Side-chain replacements in a minibinder against an Oceanibaculum PAS domain-containing protein

The binder covered a surface of helices, loops and strands on a PAS domain-containing protein from Oceanibaculum. Leucines and aromatic residues made part of this surface nonpolar, with arginines and acidic residues among them.

Target sequence: MDSIQHKELAALHRFWQGLSKDGRLPARHDFLAEDLADWIGHISLLEVERDPLRFRFVLHGGHFTLLSGLSLAGRYLEEGLTPRYRDEVLACYREAVETRQAVYRHYSDHSLPWRELDRVILPLADDGVTVDRVMVGLYTLADPPSQGGSRLLSRRN

Starting binder, 90 residues: GLEKLNKDIVKLIKKLSPEQLEEAKKEVKEAAKDILTPFMVDQLLDMIKNRPEENVLDLISKFISQAQGGGKEEQIEIAEKILEVLKKIQ

In silico complex, binder last:
């Protein structure tokens, strides 16, 4: 696995690894909500449903959730994914389930320098083997442009 | 440019009755079906109408960030589709 370039997600990945024993995946009951305080607002927890494979939010702590008021708790992952990119994103979640390994992606868009996205998907299994949840850390690089970035957008005309 | 796009959207959505807002949601769901889910359209248009002091493009950016895919092209496309729908309903 390529090294996690995002400092906070590298720490989250190490936290998750430290819960693992003898090659077994961590279970949801291996940590408490307060154990995630260093990543507050950046953690989502999704339950895995099978046949078909789907992911349903049981915790949605996105940073922008607190700012935007949009919460996906209780909803399926695809309901909150841009349909144009949905398959690409779902493939990463599926990879974590199928491989039982952490999946990290860094995305950047040179046309949007105030928006980069780092995501780690961390499989969980109550029985140590069969992935039943994923813990997702998500960070974006920049604040919304309304505060300091609105002038960057004014040149579109 | 973008400030005008934001200002025009806020101005037009403010004038909508509750019935017209629901019609706008229906039209945006169709126009933007490859970049927003129906749930996201409902939430976004409600937030734009109810938070006129917030920049529309910033709200869209927050939605895209949570959507784990997309960028400036989608942000602008969404805003333009919303404006076009709002103009037709007026």
């Amino acid at each position: 696995m390529d090294s996690i370039q995002h400092k906070e997600l590298a720490a989250l990945h190490r936290f998750w690894q430290g819960l693992s024993k003898d090659g077994r995946l961590p279970a949801r009951h291996d940590f408490l909500a307060e154990d995630l305080a260093d990543w507050i607002g950046h953690i989502s927890l999704l339950e895995v449903e099978r046949d078909p494979l789907r992911f349903r939010f049981v915790l949605h702590g996105g940073h922008f959730t607190l700012l935007s008021g949009l919460s996906l708790a209780g909803r399926y992952l695809e309901e909150g994914l841009t349909p144009r990119y949905r398959d690409e994103v779902l493939a990463c979640y599926r990879e974590a389930v199928e491989t039982r390994q952490a999946v990290y992606r860094h995305y950047s868009d040179h046309s949007l320098p105030w928006r980069e996205l780092d995501r780690v998907i961390l499989p969980l299994a109550d029985d140590g083997v069969t992935v039943d949840r994923v813990m997702v850390g998500l960070y974006t690089l920049a604040d919304p442009p309304s505060q300091g970035g609105s002038r960057l957008l004014s040149r579109r005309n | 440019g973008l400030e005008k796009l934001n200002k025009d959207i806020v101005k037009l959505i403010k004038k909508l009755s509750p019935e017209q807002l629901e019609e706008a949601k229906k039209e945006v769901k169709e126009a933007a079906k490859d970049i927003l889910t129906p749930f996201m359209v409902d939430q976004l248009l409600d937030m734009i109408k109810n938070r006129p002091e917030e920049n529309v493009l910033d709200l869209i950016s927050k939605f895209i960030s949570q959507a784990q895919g997309g960028g400036k092209e989608e942000q602008i496309e969404i805003a333009e589709k919303i404006l076009e729908v709002l103009k037709k309903i007026q």

All structures and changes in binding came from a predictive model, and none was measured. Each design was made from the reference, meaning the best design up to that point, and compared with it.

The first design carried L2E, in helix 1 of the binder, where Leu2 had no steady contact with the target. Computed binding went down sharply, and the model could no longer place the binder reliably. The contacts did not explain this, although a charge in place of leucine may have disturbed the binder's own packing. The starting design remained the reference.

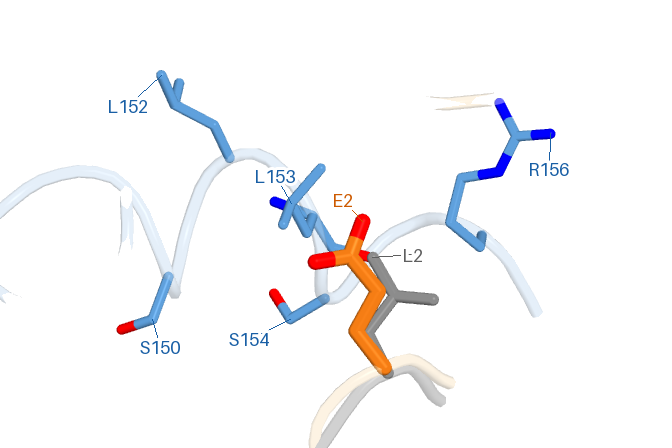
L2E overlaid on the earlier pose near target Leu152, Leu153 and Arg156, with the old side chain gray, the new one orange and target residues blue. Each close-up shows one of several predicted models, with close polar atoms joined by dashes; some don't hold up in repeat predictions, and the text doesn't count them.

T37E replaced a loop threonine that hydrogen-bonded to the backbone of target Glu79 and lay against Glu79 and Pro83. The design was predicted to bind worse and was dropped. The binder shifted: Glu37 formed a salt bridge with target Arg86, while binder Ser65 met target Thr140 and binder Ala67 made a backbone hydrogen bond with target Thr82. These gains apparently did not make up for the short threonine's fit against the target backbone.

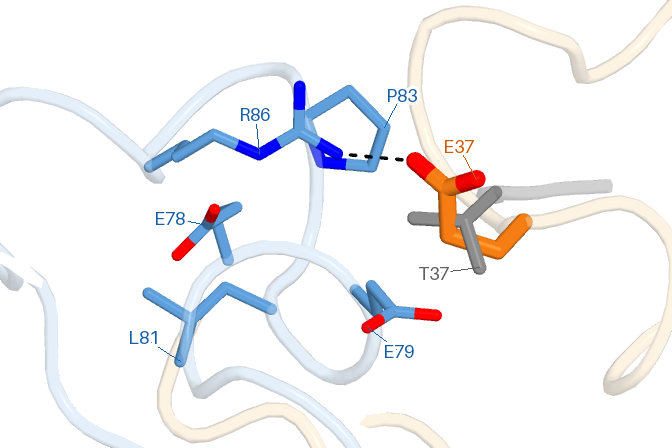
T37E with target Glu79, Pro83 and Arg86.

In helix 4, S65A removed the hydroxyl from a serine that rested on target Phe64. Computed binding went up, and this design became the reference. Ala65 only grazed target Arg115, Leu138, Thr140 and Ala142, but hydrogen bonds appeared from binder Ser61 to target Arg115 and from binder Gln66 to target His60. Alanine favors helices and is easier to bury than an unpaired hydroxyl, so it may have helped helix 4 settle into place.

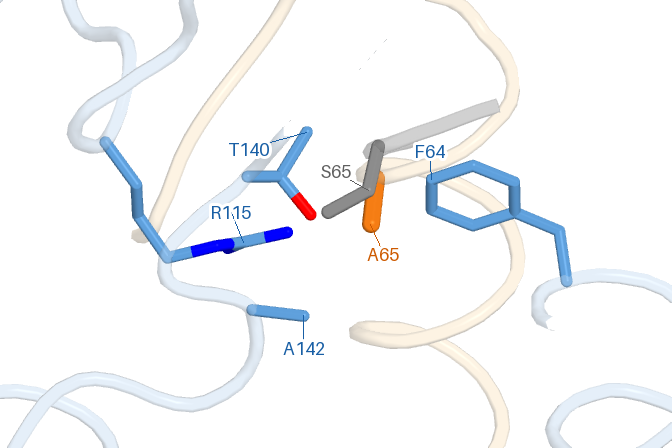
S65A with target Phe64, Arg115, Thr140 and Ala142.

K33E reversed the charge of a loop residue that just brushed target Pro83. Computed binding stayed about the same, and the replacement was not kept. Glu33 was equally peripheral, which probably explained the tolerance. Elsewhere, binder Ser61 lost a hydrogen bond to target Arg115 and came to rest on Trp114.

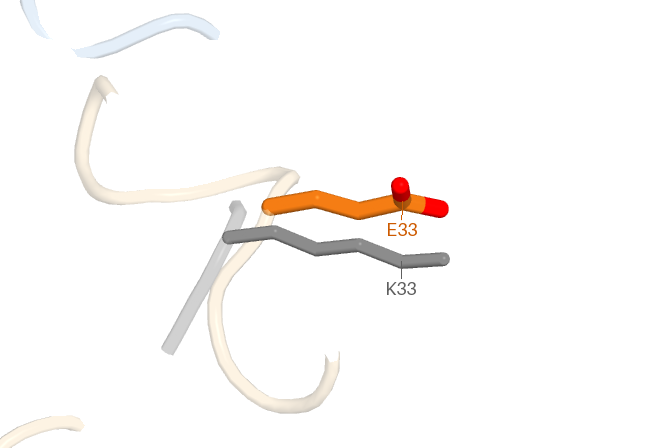
K33E, with no target residue close enough to be drawn.

Further along that loop, I35W put tryptophan in place of an isoleucine lying against target Arg84. This design was predicted to bind far worse and was discarded, with no dependable bound arrangement found. The large ring may have crowded Arg84, which also formed salt bridges with binder Asp34, Glu74 and Glu77.

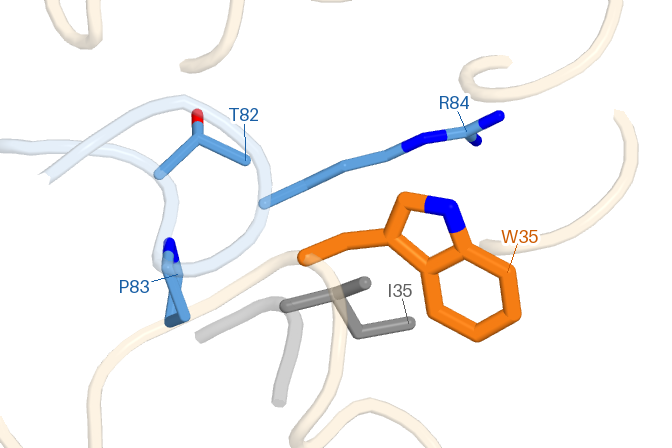
I35W with target Thr82, Pro83 and Arg84.

A67Q lengthened a helix 4 alanine that sat against target Leu81 and Thr82. Computed binding fell steeply, leaving the binder's position uncertain and the reference unchanged. Glutamine probably needed more room than this close approach allowed.

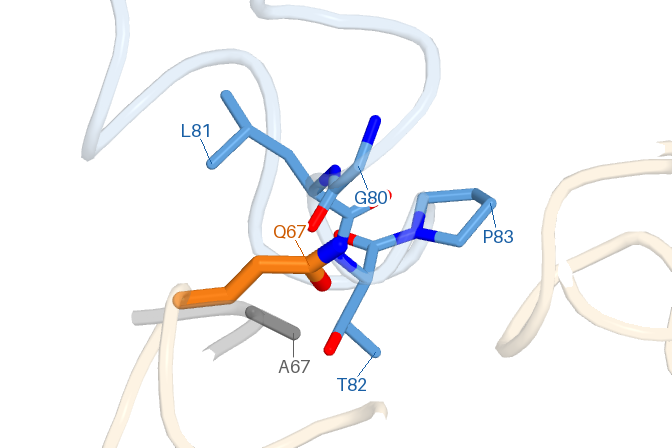
A67Q overlaid on the earlier pose, with target Gly80, Leu81 and Thr82.

A67I offered the same target residues, Leu81 and Thr82, a branched nonpolar side chain. It too was predicted to bind much worse, with no reliable placement, and was dropped. Since isoleucine did not rescue the position, size seemed a likelier cause than polarity.

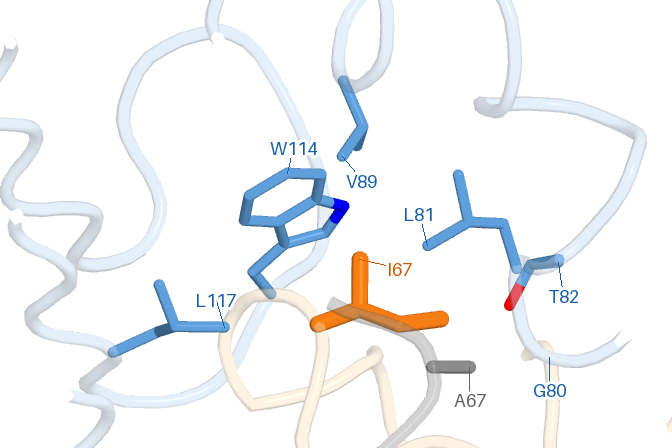
A67I overlaid on the earlier pose, with target Leu81, Thr82, Val89 and Trp114.

A67Y exchanged that alanine's methyl contact with target Leu81 and Thr82 for an aromatic ring. Computed binding again went far down, and no trustworthy complex emerged. Polar, branched and aromatic replacements had all fared alike, suggesting space for only a very small side chain, and Ala67 stayed.

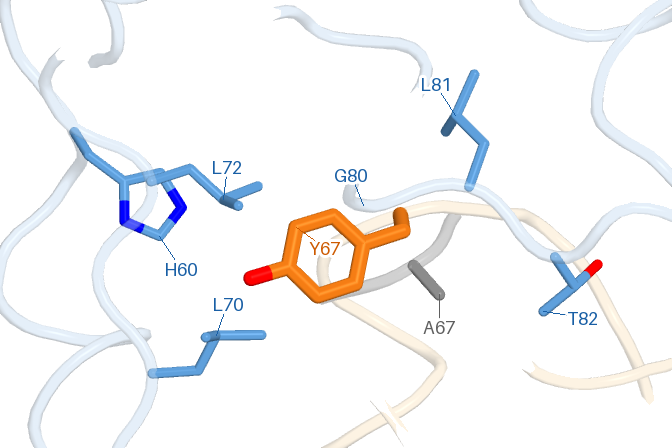
A67Y with target His60, Leu70, Leu81 and Thr82.

S61A altered a helix 4 serine that hydrogen-bonded to target Arg115 through both side chain and backbone. The design was predicted to bind about as well as the reference and was not adopted. Ala61 kept the backbone bond and lay against target Trp114 and Pro144. Either the hydroxyl contributed little or the new packing offset its loss.

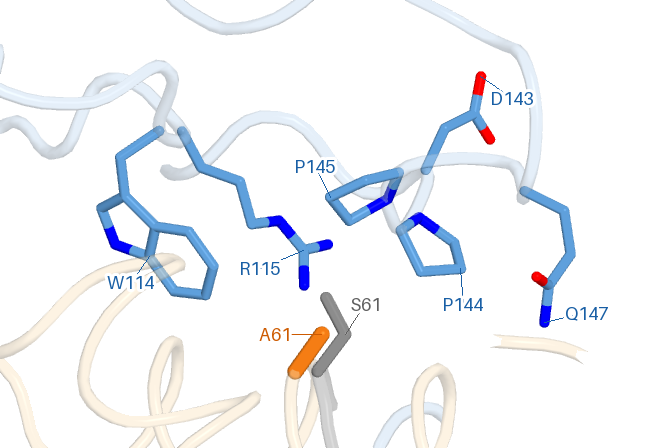
S61A with target Trp114, Arg115 and Pro144.

F63P placed proline in helix 4, where the phenylalanine had covered target Ser68 and Leu70. Computed binding dropped heavily, the model found no convincing fit, and Phe63 was retained. Proline removed the ring and also lacks the backbone NH that a helix needs, so lost packing and a distorted helix were both plausible causes.

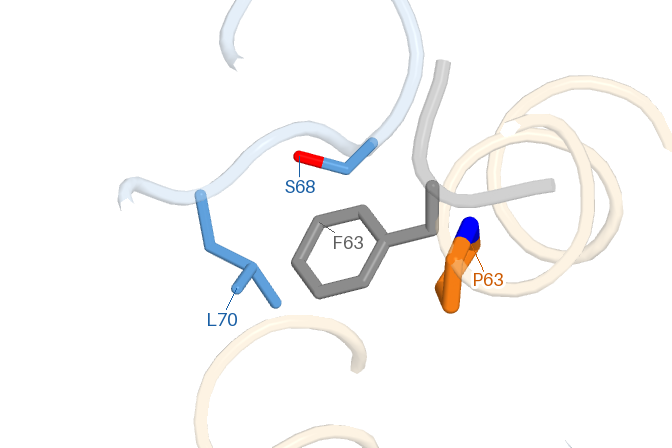
F63P with target Ser68 and Leu70.

L36I moved the branch point of a loop side chain that made only glancing contact with target Pro83. The design was predicted to bind better and became the reference, now carrying S65A and L36I. Ile36 likewise only skimmed Pro83, and the differences lay elsewhere. Binder Met40 gained contact with target Leu70, and the backbones of binder Ile64 and Gly70 hydrogen-bonded to target Arg115. Binder Ile35 lost its packing on target Arg84, Ala67 its packing on Thr82, and Ser61 a hydrogen bond to Arg115. The benefit was probably indirect, perhaps because isoleucine's more restricted backbone adjusted how the neighboring helices sat.

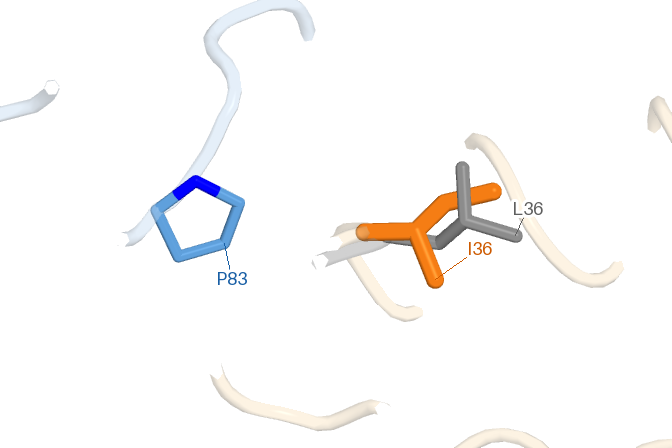
L36I with target Pro83.

G71S added a side chain in the loop between helices 4 and 5, where the glycine lightly touched target Asp109, Leu112 and Arg115. Computed binding went down by a wide margin, with no reliable placement, and the glycine was kept. The turn may have required backbone angles that suit only glycine, or lacked room for serine.

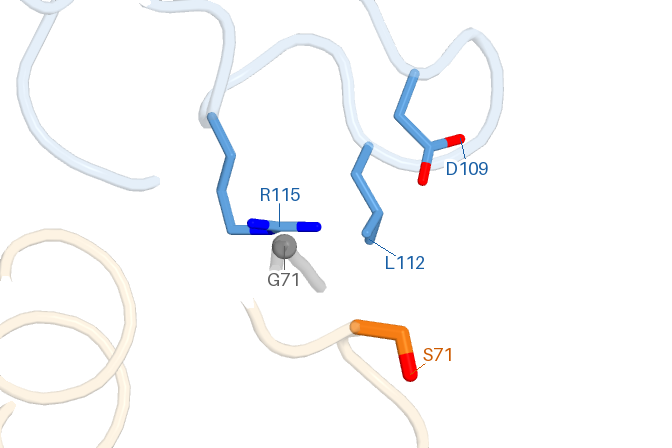
G71S with target Asp109, Leu112 and Arg115.

F63N swapped the ring covering target Ser68 and Leu70 for a small polar amide. The design was predicted to bind far worse, could not be positioned with confidence, and was set aside. Asparagine, like proline, lacks the broad nonpolar face and is a poor helix former, so both results pointed to a need for hydrophobic bulk on an intact helix.

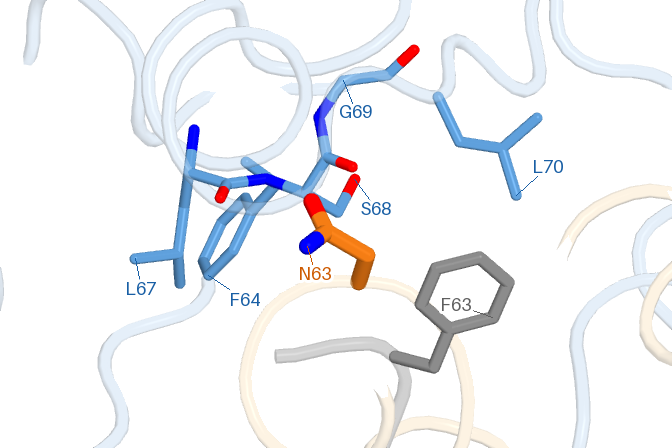
F63N overlaid on the earlier pose, with target Phe64, Leu67, Ser68 and Leu70.

E74K reversed a charge in helix 5. Glu74 had formed a salt bridge with target Arg84 and both hydrogen-bonded to and rested on Tyr85, though it also lay near the like charge of Asp109. Computed binding went down greatly, no credible complex remained, and the replacement was rejected. Any attraction of lysine to Asp109 was probably outweighed by the broken bonds and by repulsion from Arg84.

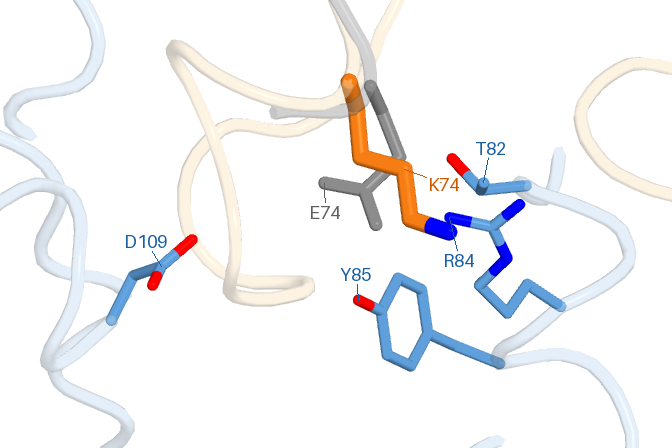
E74K overlaid on the earlier pose, with target Arg84, Tyr85 and Asp109.

One helical turn away, E77I replaced another salt-bridge partner of target Arg84 with a nonpolar residue. This design was predicted to bind much worse, had no well-defined placement, and was not carried forward. The result suggested that the arginine needed this acidic partner even with Asp34 and Glu74 still present.

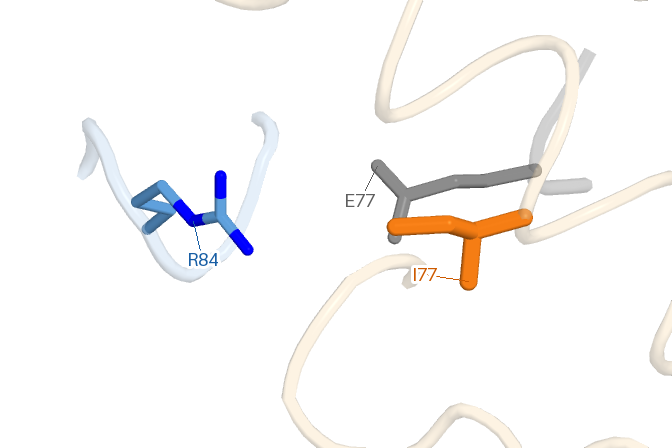
E77I with target Arg84.

K62H changed a helix 4 lysine that lay along target Leu67 and Ser68. Computed binding fell a long way, leaving the complex uncertain and the reference as it was. Lysine had made no salt bridge here, so its long, flexible carbon chain may have supplied packing that the shorter, rigid histidine could not.

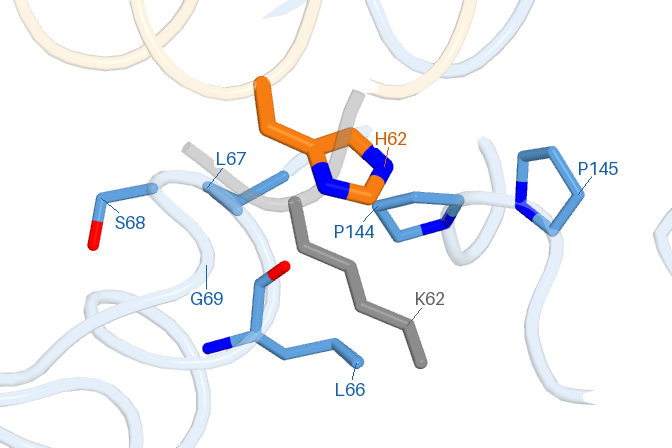
K62H with target Leu67, Ser68, Pro144 and Pro145.

In helix 3, Q43E put a charge on a glutamine that rested against target Leu70, with little change in shape. The design was predicted to bind far worse and was discarded, as the model gave it no dependable position. A carboxylate is costly to shield from water, which probably made it a poor neighbor for the leucine.

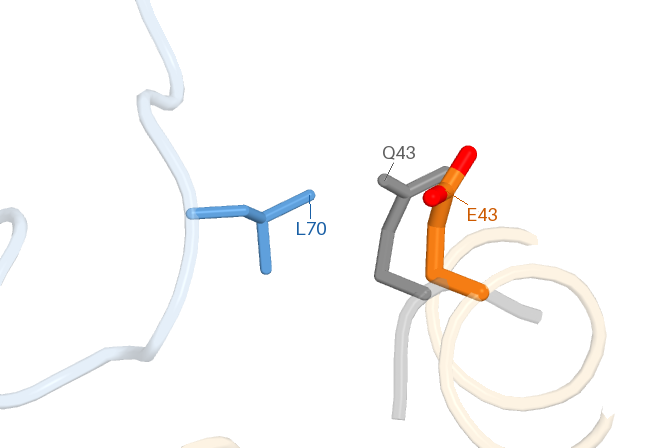
Q43E overlaid on the earlier pose, with target Leu70.

The best design overall carried S65A and L36I. It was predicted to bind far better than the starting design, and its interface was modelled with confidence.

Final sequence: GLEKLNKDIVKLIKKLSPEQLEEAKKEVKEAAKDIITPFMVDQLLDMIKNRPEENVLDLISKFIAQAQGGGKEEQIEIAEKILEVLKKIQ

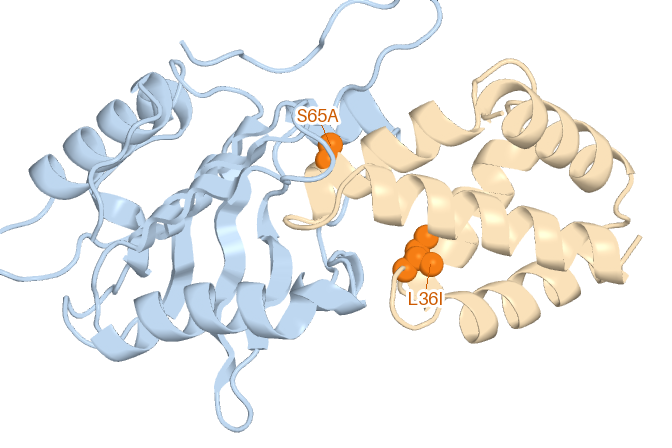
The final complex, with the target pale blue, the binder pale orange and the side chains that differ from the start as orange spheres.

The predictions favored a binder that covered the target's Leu67 to Leu70 stretch with uncharged or aliphatic surface: an aromatic ring at binder position 63, a neutral side chain at 43 and lysine's long chain at 62. They also favored acidic residues at 74 and 77 facing target Arg84, and threonine at 37 against the Glu79 backbone. Binder Asp34, Phe39, Met40, Met47, Gln66 and Gln68 made further contacts, Gln68 hydrogen-bonding to target Tyr93 and Arg119, but their importance went untested.

Close approaches favored small residues, with alanine at binder positions 65 and 67 and glycine at 71. Isoleucine was preferred to leucine at 36, while 33 and 61 tolerated the replacements tried. The predictions argued against added bulk at 35, 67 or 71, a negative charge beside target Leu70, and the loss of either helix 5 partner of Arg84. They also disfavored glutamate at binder position 2, even though the leucine there made no steady contact with the target.